The target was the fibronectin type-III domain of the human interleukin-9 receptor.

Target sequence: PPSDLQSNISSGHCILTWSISPALEPMTTLLSYELAFKKQEEAWEQAQHRDHIVGVTWLILEAFELDPGFIHEARLRVQMATLEDDVVEEERYTGQWSEWSQPVCFQAPQR

The site lay mainly along two stretches of the target, S21 to L30 and V78 to E99. It combined short helical turns, a strand and loops, with nonpolar side chains set among acidic and polar ones.

The binder was a 70-residue minibinder with three helices. Starting sequence: SAEDMLFENTAQRIMDMLARLQAEYKVVSGGDNPEYEFLISTNKQFIRNYRRAQRNPRLKRKMIRMLMAQ

Predicted starting complex, target first:
């Protein structure tokens, strides 16, 4: 799983950063991530998801994506990206996701 | 071609690395751990991407582009 998930809150946005195992560095551009984020009191089943985060170790969430006045949680997992043009295969073998990272808690940025 | 050789060498290097990581995690964990299962799945997915790229020139160019974007 990704490690060291951190948040950095600024006016208007939240910057999430993380690390991957150094052993995976040669394939960094082939790694795809899924971010789940929600308000702290909500269940993860209700979380919003972002996918197709490829080849980077950061993501910016804009204030409008979050609910001000609430503490949010985010967690992240990684897989090997599927080489595109495989839409007709129904996702039967898209690879296994890693375990979810430890979540990070952060207060929604001001809009 | 030089592009084909680079593709094959890079792919082989990655497959070797994944196999080595799998072996290391199996020894440490006895094969009962989510990171080991993730590495197995990752290796299978990379091999699948590689085989598909071998059969489809469009996917091959895409995979080469992704591997060289570092």
């Amino acid at each position: 799983p990704p490690s060291d998930l951190q948040s950095n809150i600024s006016s208007g946005h939240c910057i999430l950063t993380w690390s991957i195992s150094p052993a995976l560095e040669p394939m960094t551009t082939l790694l795809s991530y899924e971010l789940a984020f929600k308000k702290q009191e909500e269940a993860w089943e209700q979380a919003q998801h972002r996918d197709h985060i490829v080849g980077v170790t950061w993501l910016i969430l804009e204030a409008f994506e979050l609910d001000p006045g609430f503490i949010h949680e985010a967690r992240l997992r990684v897989q090997m990206a599927t080489l595109e043009d495989d839409v007709v295969e129904e996702e039967r073998y898209t690879g296994q996701w890693s375990e979810w990272s430890q979540p990070v808690c952060f207060q929604a940025p001001q809009r | 071609s030089a592009e084909d050789m680079l593709f094959e060498n890079t792919a082989q290097r990655i497959m070797d690395m994944l196999a080595r990581l799998q072996a290391e995690y199996k020894v440490v964990s006895g094969g009962d751990n989510p990171e080991y299962e993730f590495l197995i799945s990752t290796n299978k997915q990379f091999i699948r991407n590689y085989r598909r790229a071998q059969r489809n020139p469009r996917l091959k160019r895409k995979m080469i582009r992704m591997l060289m974007a570092q």

All structures and binding effects described here were predicted by computation, not measured. The starting sequence, which had no reliable placement on the target, served as the first working design.

## Mutant 1: L21S

L21S replaced a leucine in binder helix 1 with a small polar serine. With the starting pose unresolved, L21 had no assignable contacts. The mutant underperformed in silico and was dropped. Its own pose was also uncertain, though losing nonpolar surface or helix propensity may have contributed.

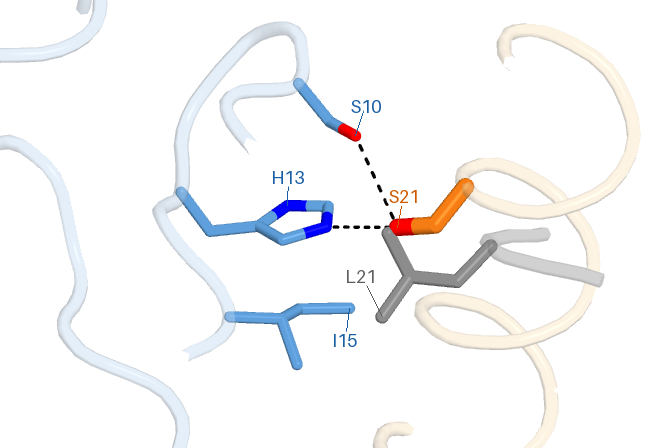
L21S near target S10, H13 and I15, with the old binder laid onto the new pose (old side chain gray, new one orange, target residues blue). Each close-up shows one of several predicted models, with close polar atoms joined by dashes; only those that persist from model to model count as bonds in the text.

## Mutant 2: L59A

L59A trimmed a leucine in binder helix 3 whose partners were unknown. The modelled interface held about level, and the edit was not kept. A59 only grazed target L83, apparently too little contact to matter.

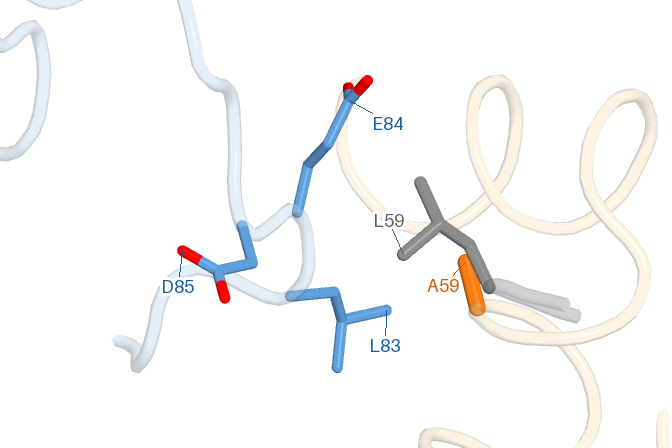
L59A beside target L83, E84 and D85.

## Mutant 3: T10R

In binder helix 1, T10R put a long, positive arginine in place of a threonine with no established contacts. This mutant underperformed the working design in silico, so T10 stayed. No dependable pose emerged to explain the loss.

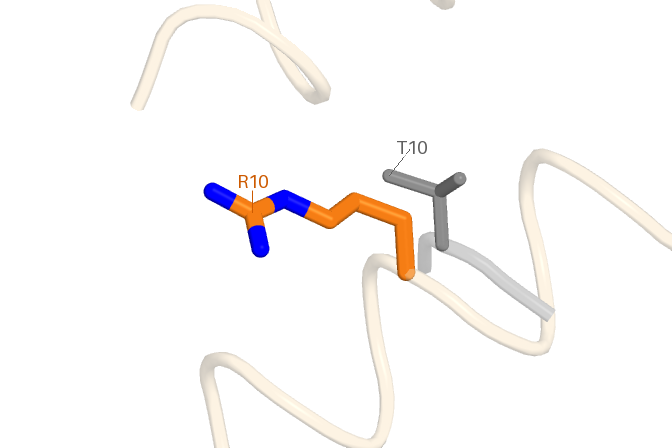
T10R, with the old binder laid onto the new pose and no target residue close enough to draw.

## Mutant 4: Q70H

Q70H changed the binder's last residue, a loop glutamine with no known partner, to histidine. Computed performance was about the same, and Q70 was retained. H70 rested against target T29, but a contact at a probably mobile chain end may have been worth little.

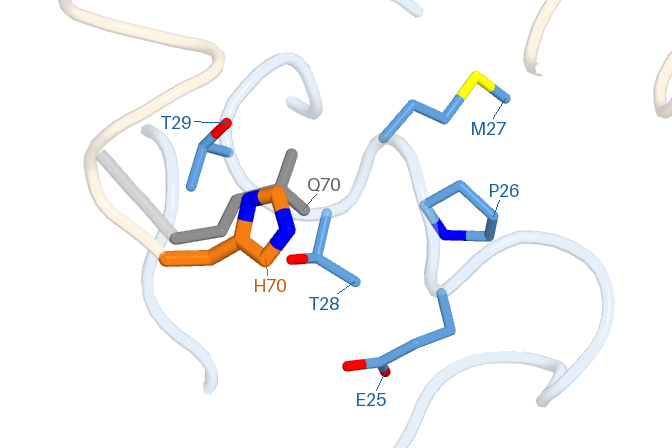
Q70H alongside target residues E25 to T29.

## Mutant 5: L59H

L59H introduced a polar ring in binder helix 3, where the leucine's contacts were still undefined. The mutant roughly matched the working design in silico and was set aside. It could not be placed reliably. Together with L59A, this suggested that the starting design depended little on that leucine.

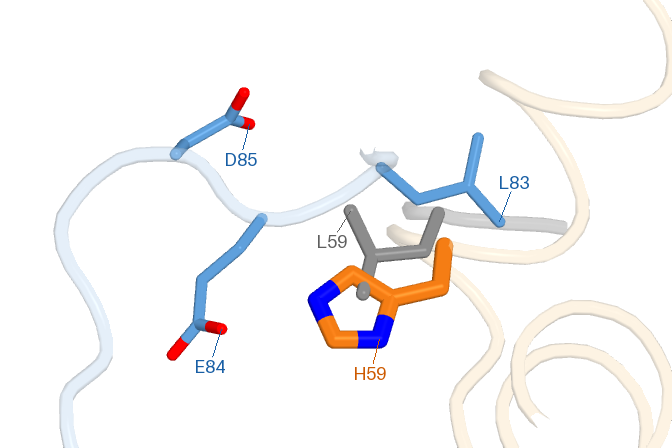
L59H beside target L83, E84 and D85.

## Mutant 6: E37V

E37V exchanged a glutamate in binder helix 2, with no assignable partners, for valine. The modelled interface deteriorated, and the edit was discarded. The pose stayed unresolved; one possible cause was that valine, branched close to the backbone, suits helices less well than glutamate.

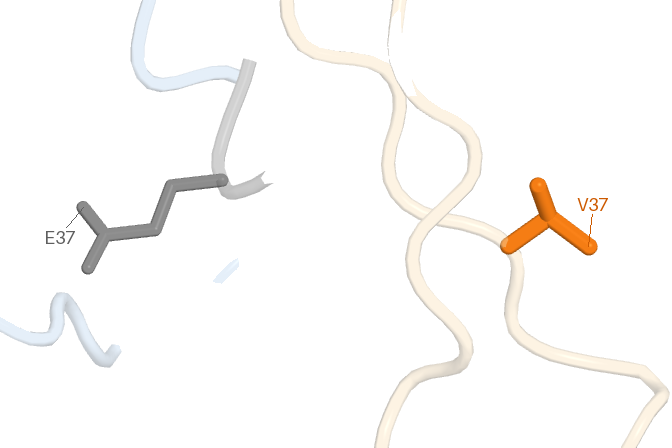
E37V, with the old binder laid onto the new pose and no target residue within drawing range.

## Mutant 7: Q45N

Q45N shortened an amide side chain in binder helix 2 by one carbon. What Q45 touched was unknown. Little changed in silico, and glutamine remained. The mutant also lacked a trustworthy pose, so contacts offered no explanation.

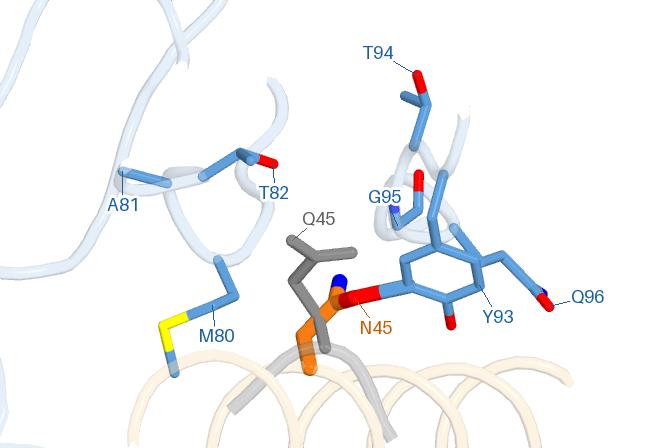
Q45N among target M80 to T82 and Y93 to Q96.

## Mutant 8: R48K

R48K swapped an arginine in binder helix 2, its contacts undetermined, for lysine. The result was a near tie in silico, leaving the working design unchanged. K48 just brushed target E91. As another long, positive residue, it probably behaved much like arginine.

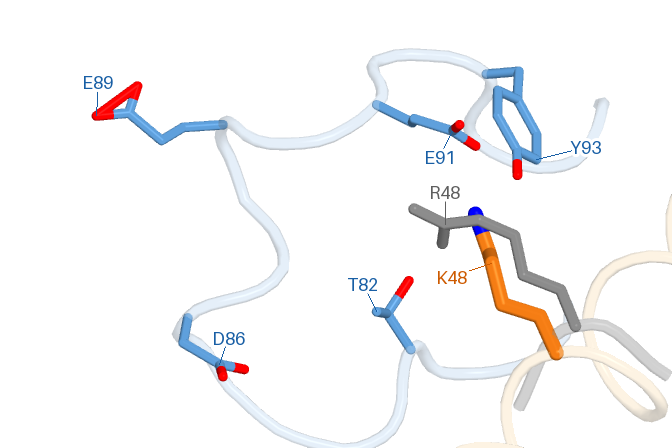
R48K near target T82, D86, E89, E91 and Y93.

## Mutant 9: R48N

R48N replaced the same binder arginine, still without defined partners, with a short, neutral asparagine. The mutant outperformed the starting sequence in silico and became the working design.

The binder now had a pose from which contacts could be read, yet N48 itself made only glancing contact with target Y93, too little to explain the gain. Since lysine had made no real difference, shedding length or positive charge may have helped helix 2 settle against the target.

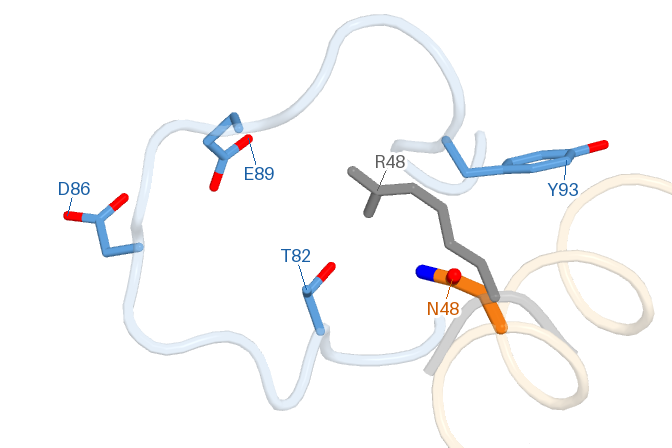
R48N near target T82, D86, E89 and Y93.

## Mutant 10: F38M

F38M substituted methionine for a phenylalanine in binder helix 2 that lay against target V78, Q79, W97 and S98. The modelled interface deteriorated sharply, and F38 was kept. The mutant no longer had a reliable pose. A flexible methionine probably could not reproduce the broad, rigid face that the ring presented to this patch.

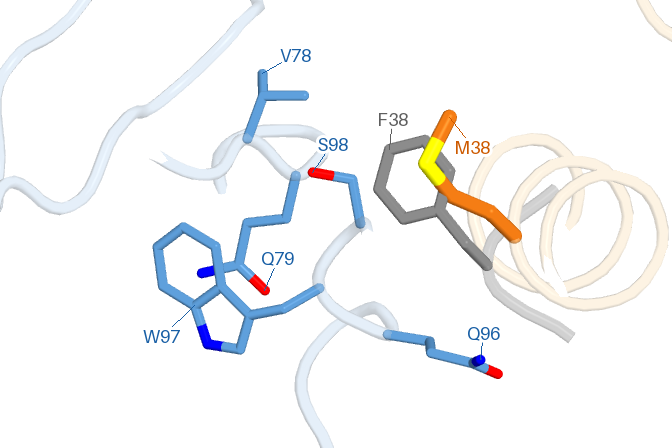
F38M with target V78, Q79, Q96, W97 and S98.

## Mutant 11: I14Y

I14Y placed tyrosine in binder helix 1, where isoleucine had nestled against target P26 and M27. The mutant underperformed in silico and was not carried forward. Its placement became uncertain, perhaps because the larger, hydroxyl-tipped ring fitted poorly against these two nonpolar residues.

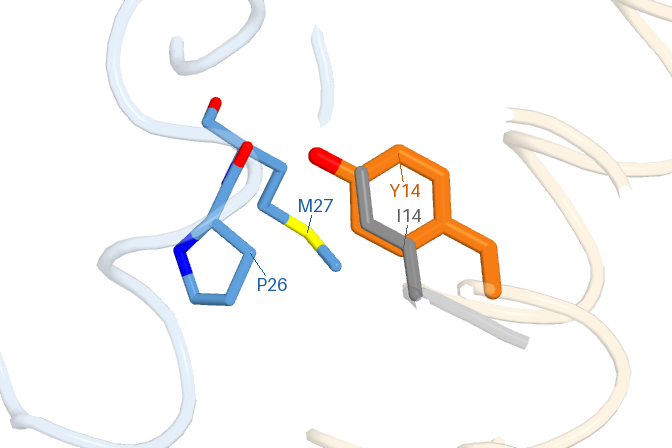
I14Y next to target P26 and M27.

## Mutant 12: P34Y

P34Y changed a proline at the start of binder helix 2, in contact with target E99, to tyrosine. In silico the mutant ran about even with the working design, and proline stayed.

Y34 lay against target Q96, S98 and E99 and hydrogen-bonded to the backbone of target W97, while binder E35 lost its contact with target P1. The gains and the loss may have offset each other, or the added contacts with polar residues may simply have contributed little.

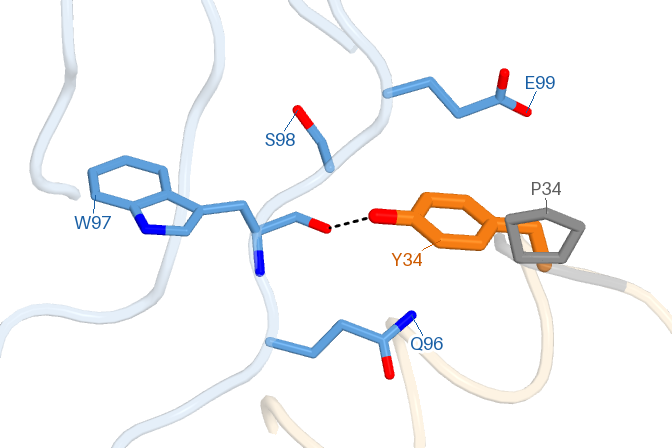
P34Y alongside target Q96, W97, S98 and E99.

## Mutant 13: R13F

R13F put phenylalanine in binder helix 1, replacing an arginine with no persistent target contact. The mutant underperformed by a wide margin in silico and was rejected. No reliable pose remained, and the old contacts did not explain the loss. An exposed hydrophobic ring, or one less positive charge near an acidic target, could have been responsible.

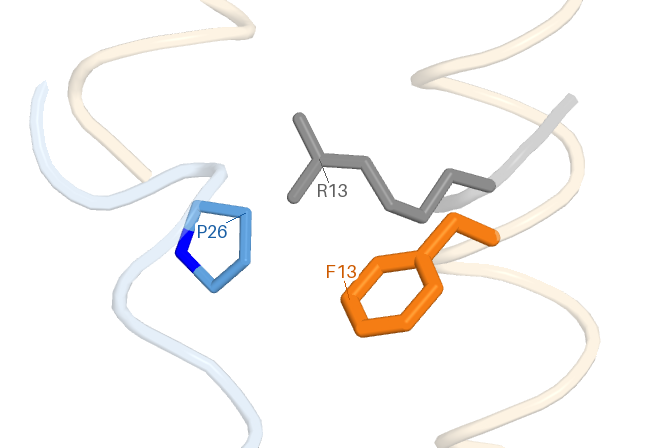
R13F near target P26, with the mutant laid onto the earlier design's pose.

## Mutant 14: L67W

L67W enlarged a leucine in binder helix 3 that touched target L30. With this edit the modelled interface deteriorated, so leucine was retained. The binder's position became doubtful, suggesting that tryptophan was too bulky for the leucine-to-leucine contact.

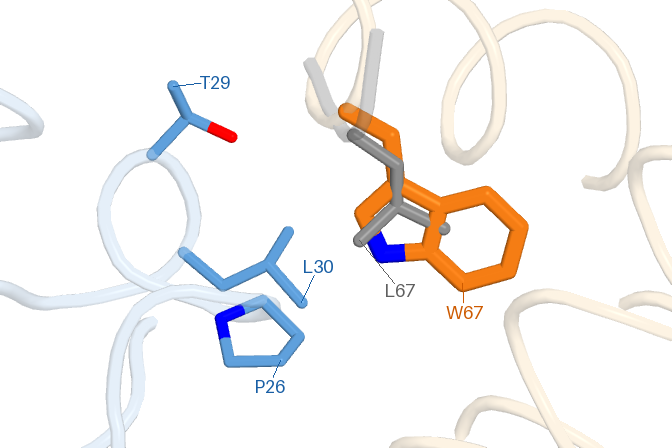
L67W near target P26, T29 and L30.

## Mutant 15: N49Y

N49Y introduced tyrosine in binder helix 2. The asparagine had touched target L83 and hydrogen-bonded to the backbone of target A81 and L83. The modelled interface improved greatly, and this mutant, which also carried R48N, became the working design.

Y49 packed against target M80 and L83 and hydrogen-bonded to the backbone of target L83 and Y93. Tyrosine probably suited this spot because its ring could cover nonpolar side chains while its hydroxyl still served the loop backbone.

Contacts also shifted elsewhere. Binder T10 and R13 gained packing against target P26, and R13 formed a salt bridge with target E25. Binder M17, L18 and P34 lost their contacts with target P26, M27 and E99, respectively. Some of the benefit may therefore have come from the binder reseating as a whole.

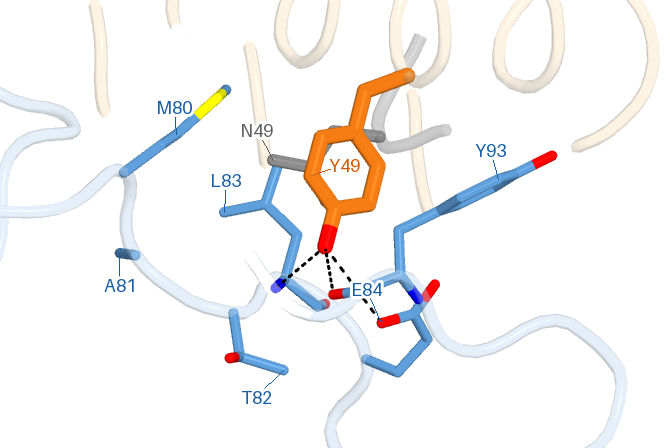
N49Y among target M80 to E84 and Y93.

## Mutant 16: N33E

N33E added a negative charge at a binder loop position with no lasting target contact. The modelled interface was essentially unchanged, and the edit was not adopted. E33 likewise found no steady partner, which probably explained the small effect.

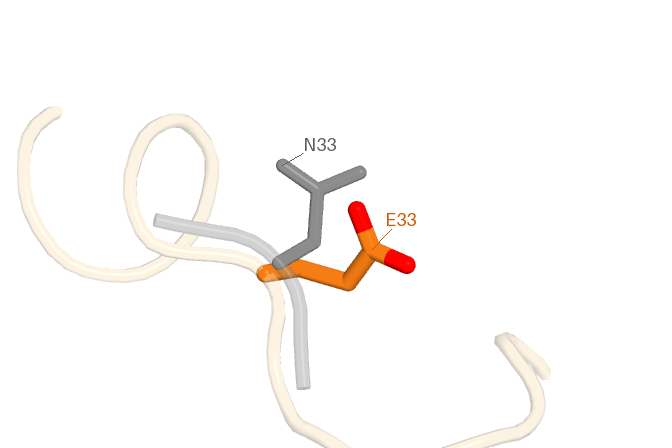
N33E, with no target residue near enough to be drawn.

## The final design and what the predictions favored

The best design was mutant 15, carrying R48N and N49Y. It far outperformed the starting sequence in silico and had a confidently predicted interface.

Final sequence: SAEDMLFENTAQRIMDMLARLQAEYKVVSGGDNPEYEFLISTNKQFINYYRRAQRNPRLKRKMIRMLMAQ

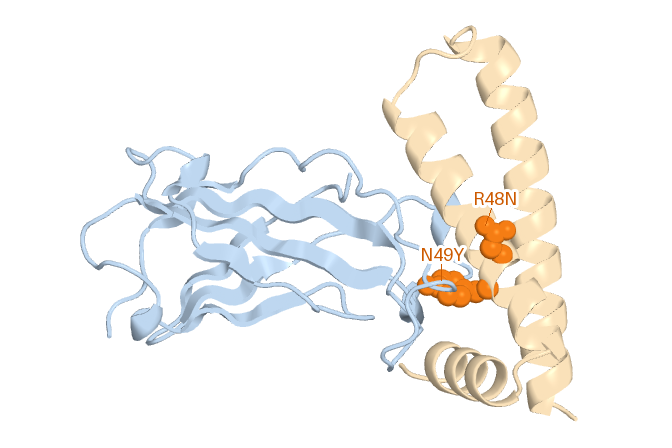
The whole final complex, with the target pale blue, the binder pale orange and the side chains changed by R48N and N49Y as orange spheres.

The predictions favored a largely nonpolar interface centered on binder helix 2. Binder F38 covered target L24, V78 and Q96 to S98, while binder L39, T42 and F46 together met target A23, L24, M27, L30 and M80. The preferred side chains were an aromatic ring at binder position 38, a short neutral amide at 48, and at 49 a tyrosine combining packing with backbone hydrogen bonds.

On the flanking helices, medium-sized aliphatic residues were favored: binder I14 against target P26 and M27, and binder L67 against target L30. Binder L59, K62, M63 and M66 gathered around target L83. Binder R13 and R58 formed salt bridges with target E25 and D85, and binder S41, N43 and R52 added hydrogen bonds, although many of these positions were never edited.

The predictions argued against replacing binder F38 with methionine, putting large aromatics at 13, 14 or 67, and, in the starting design, making the edits L21S, T10R or E37V. Extra contacts at binder positions 34 and 70 brought no clear computed benefit.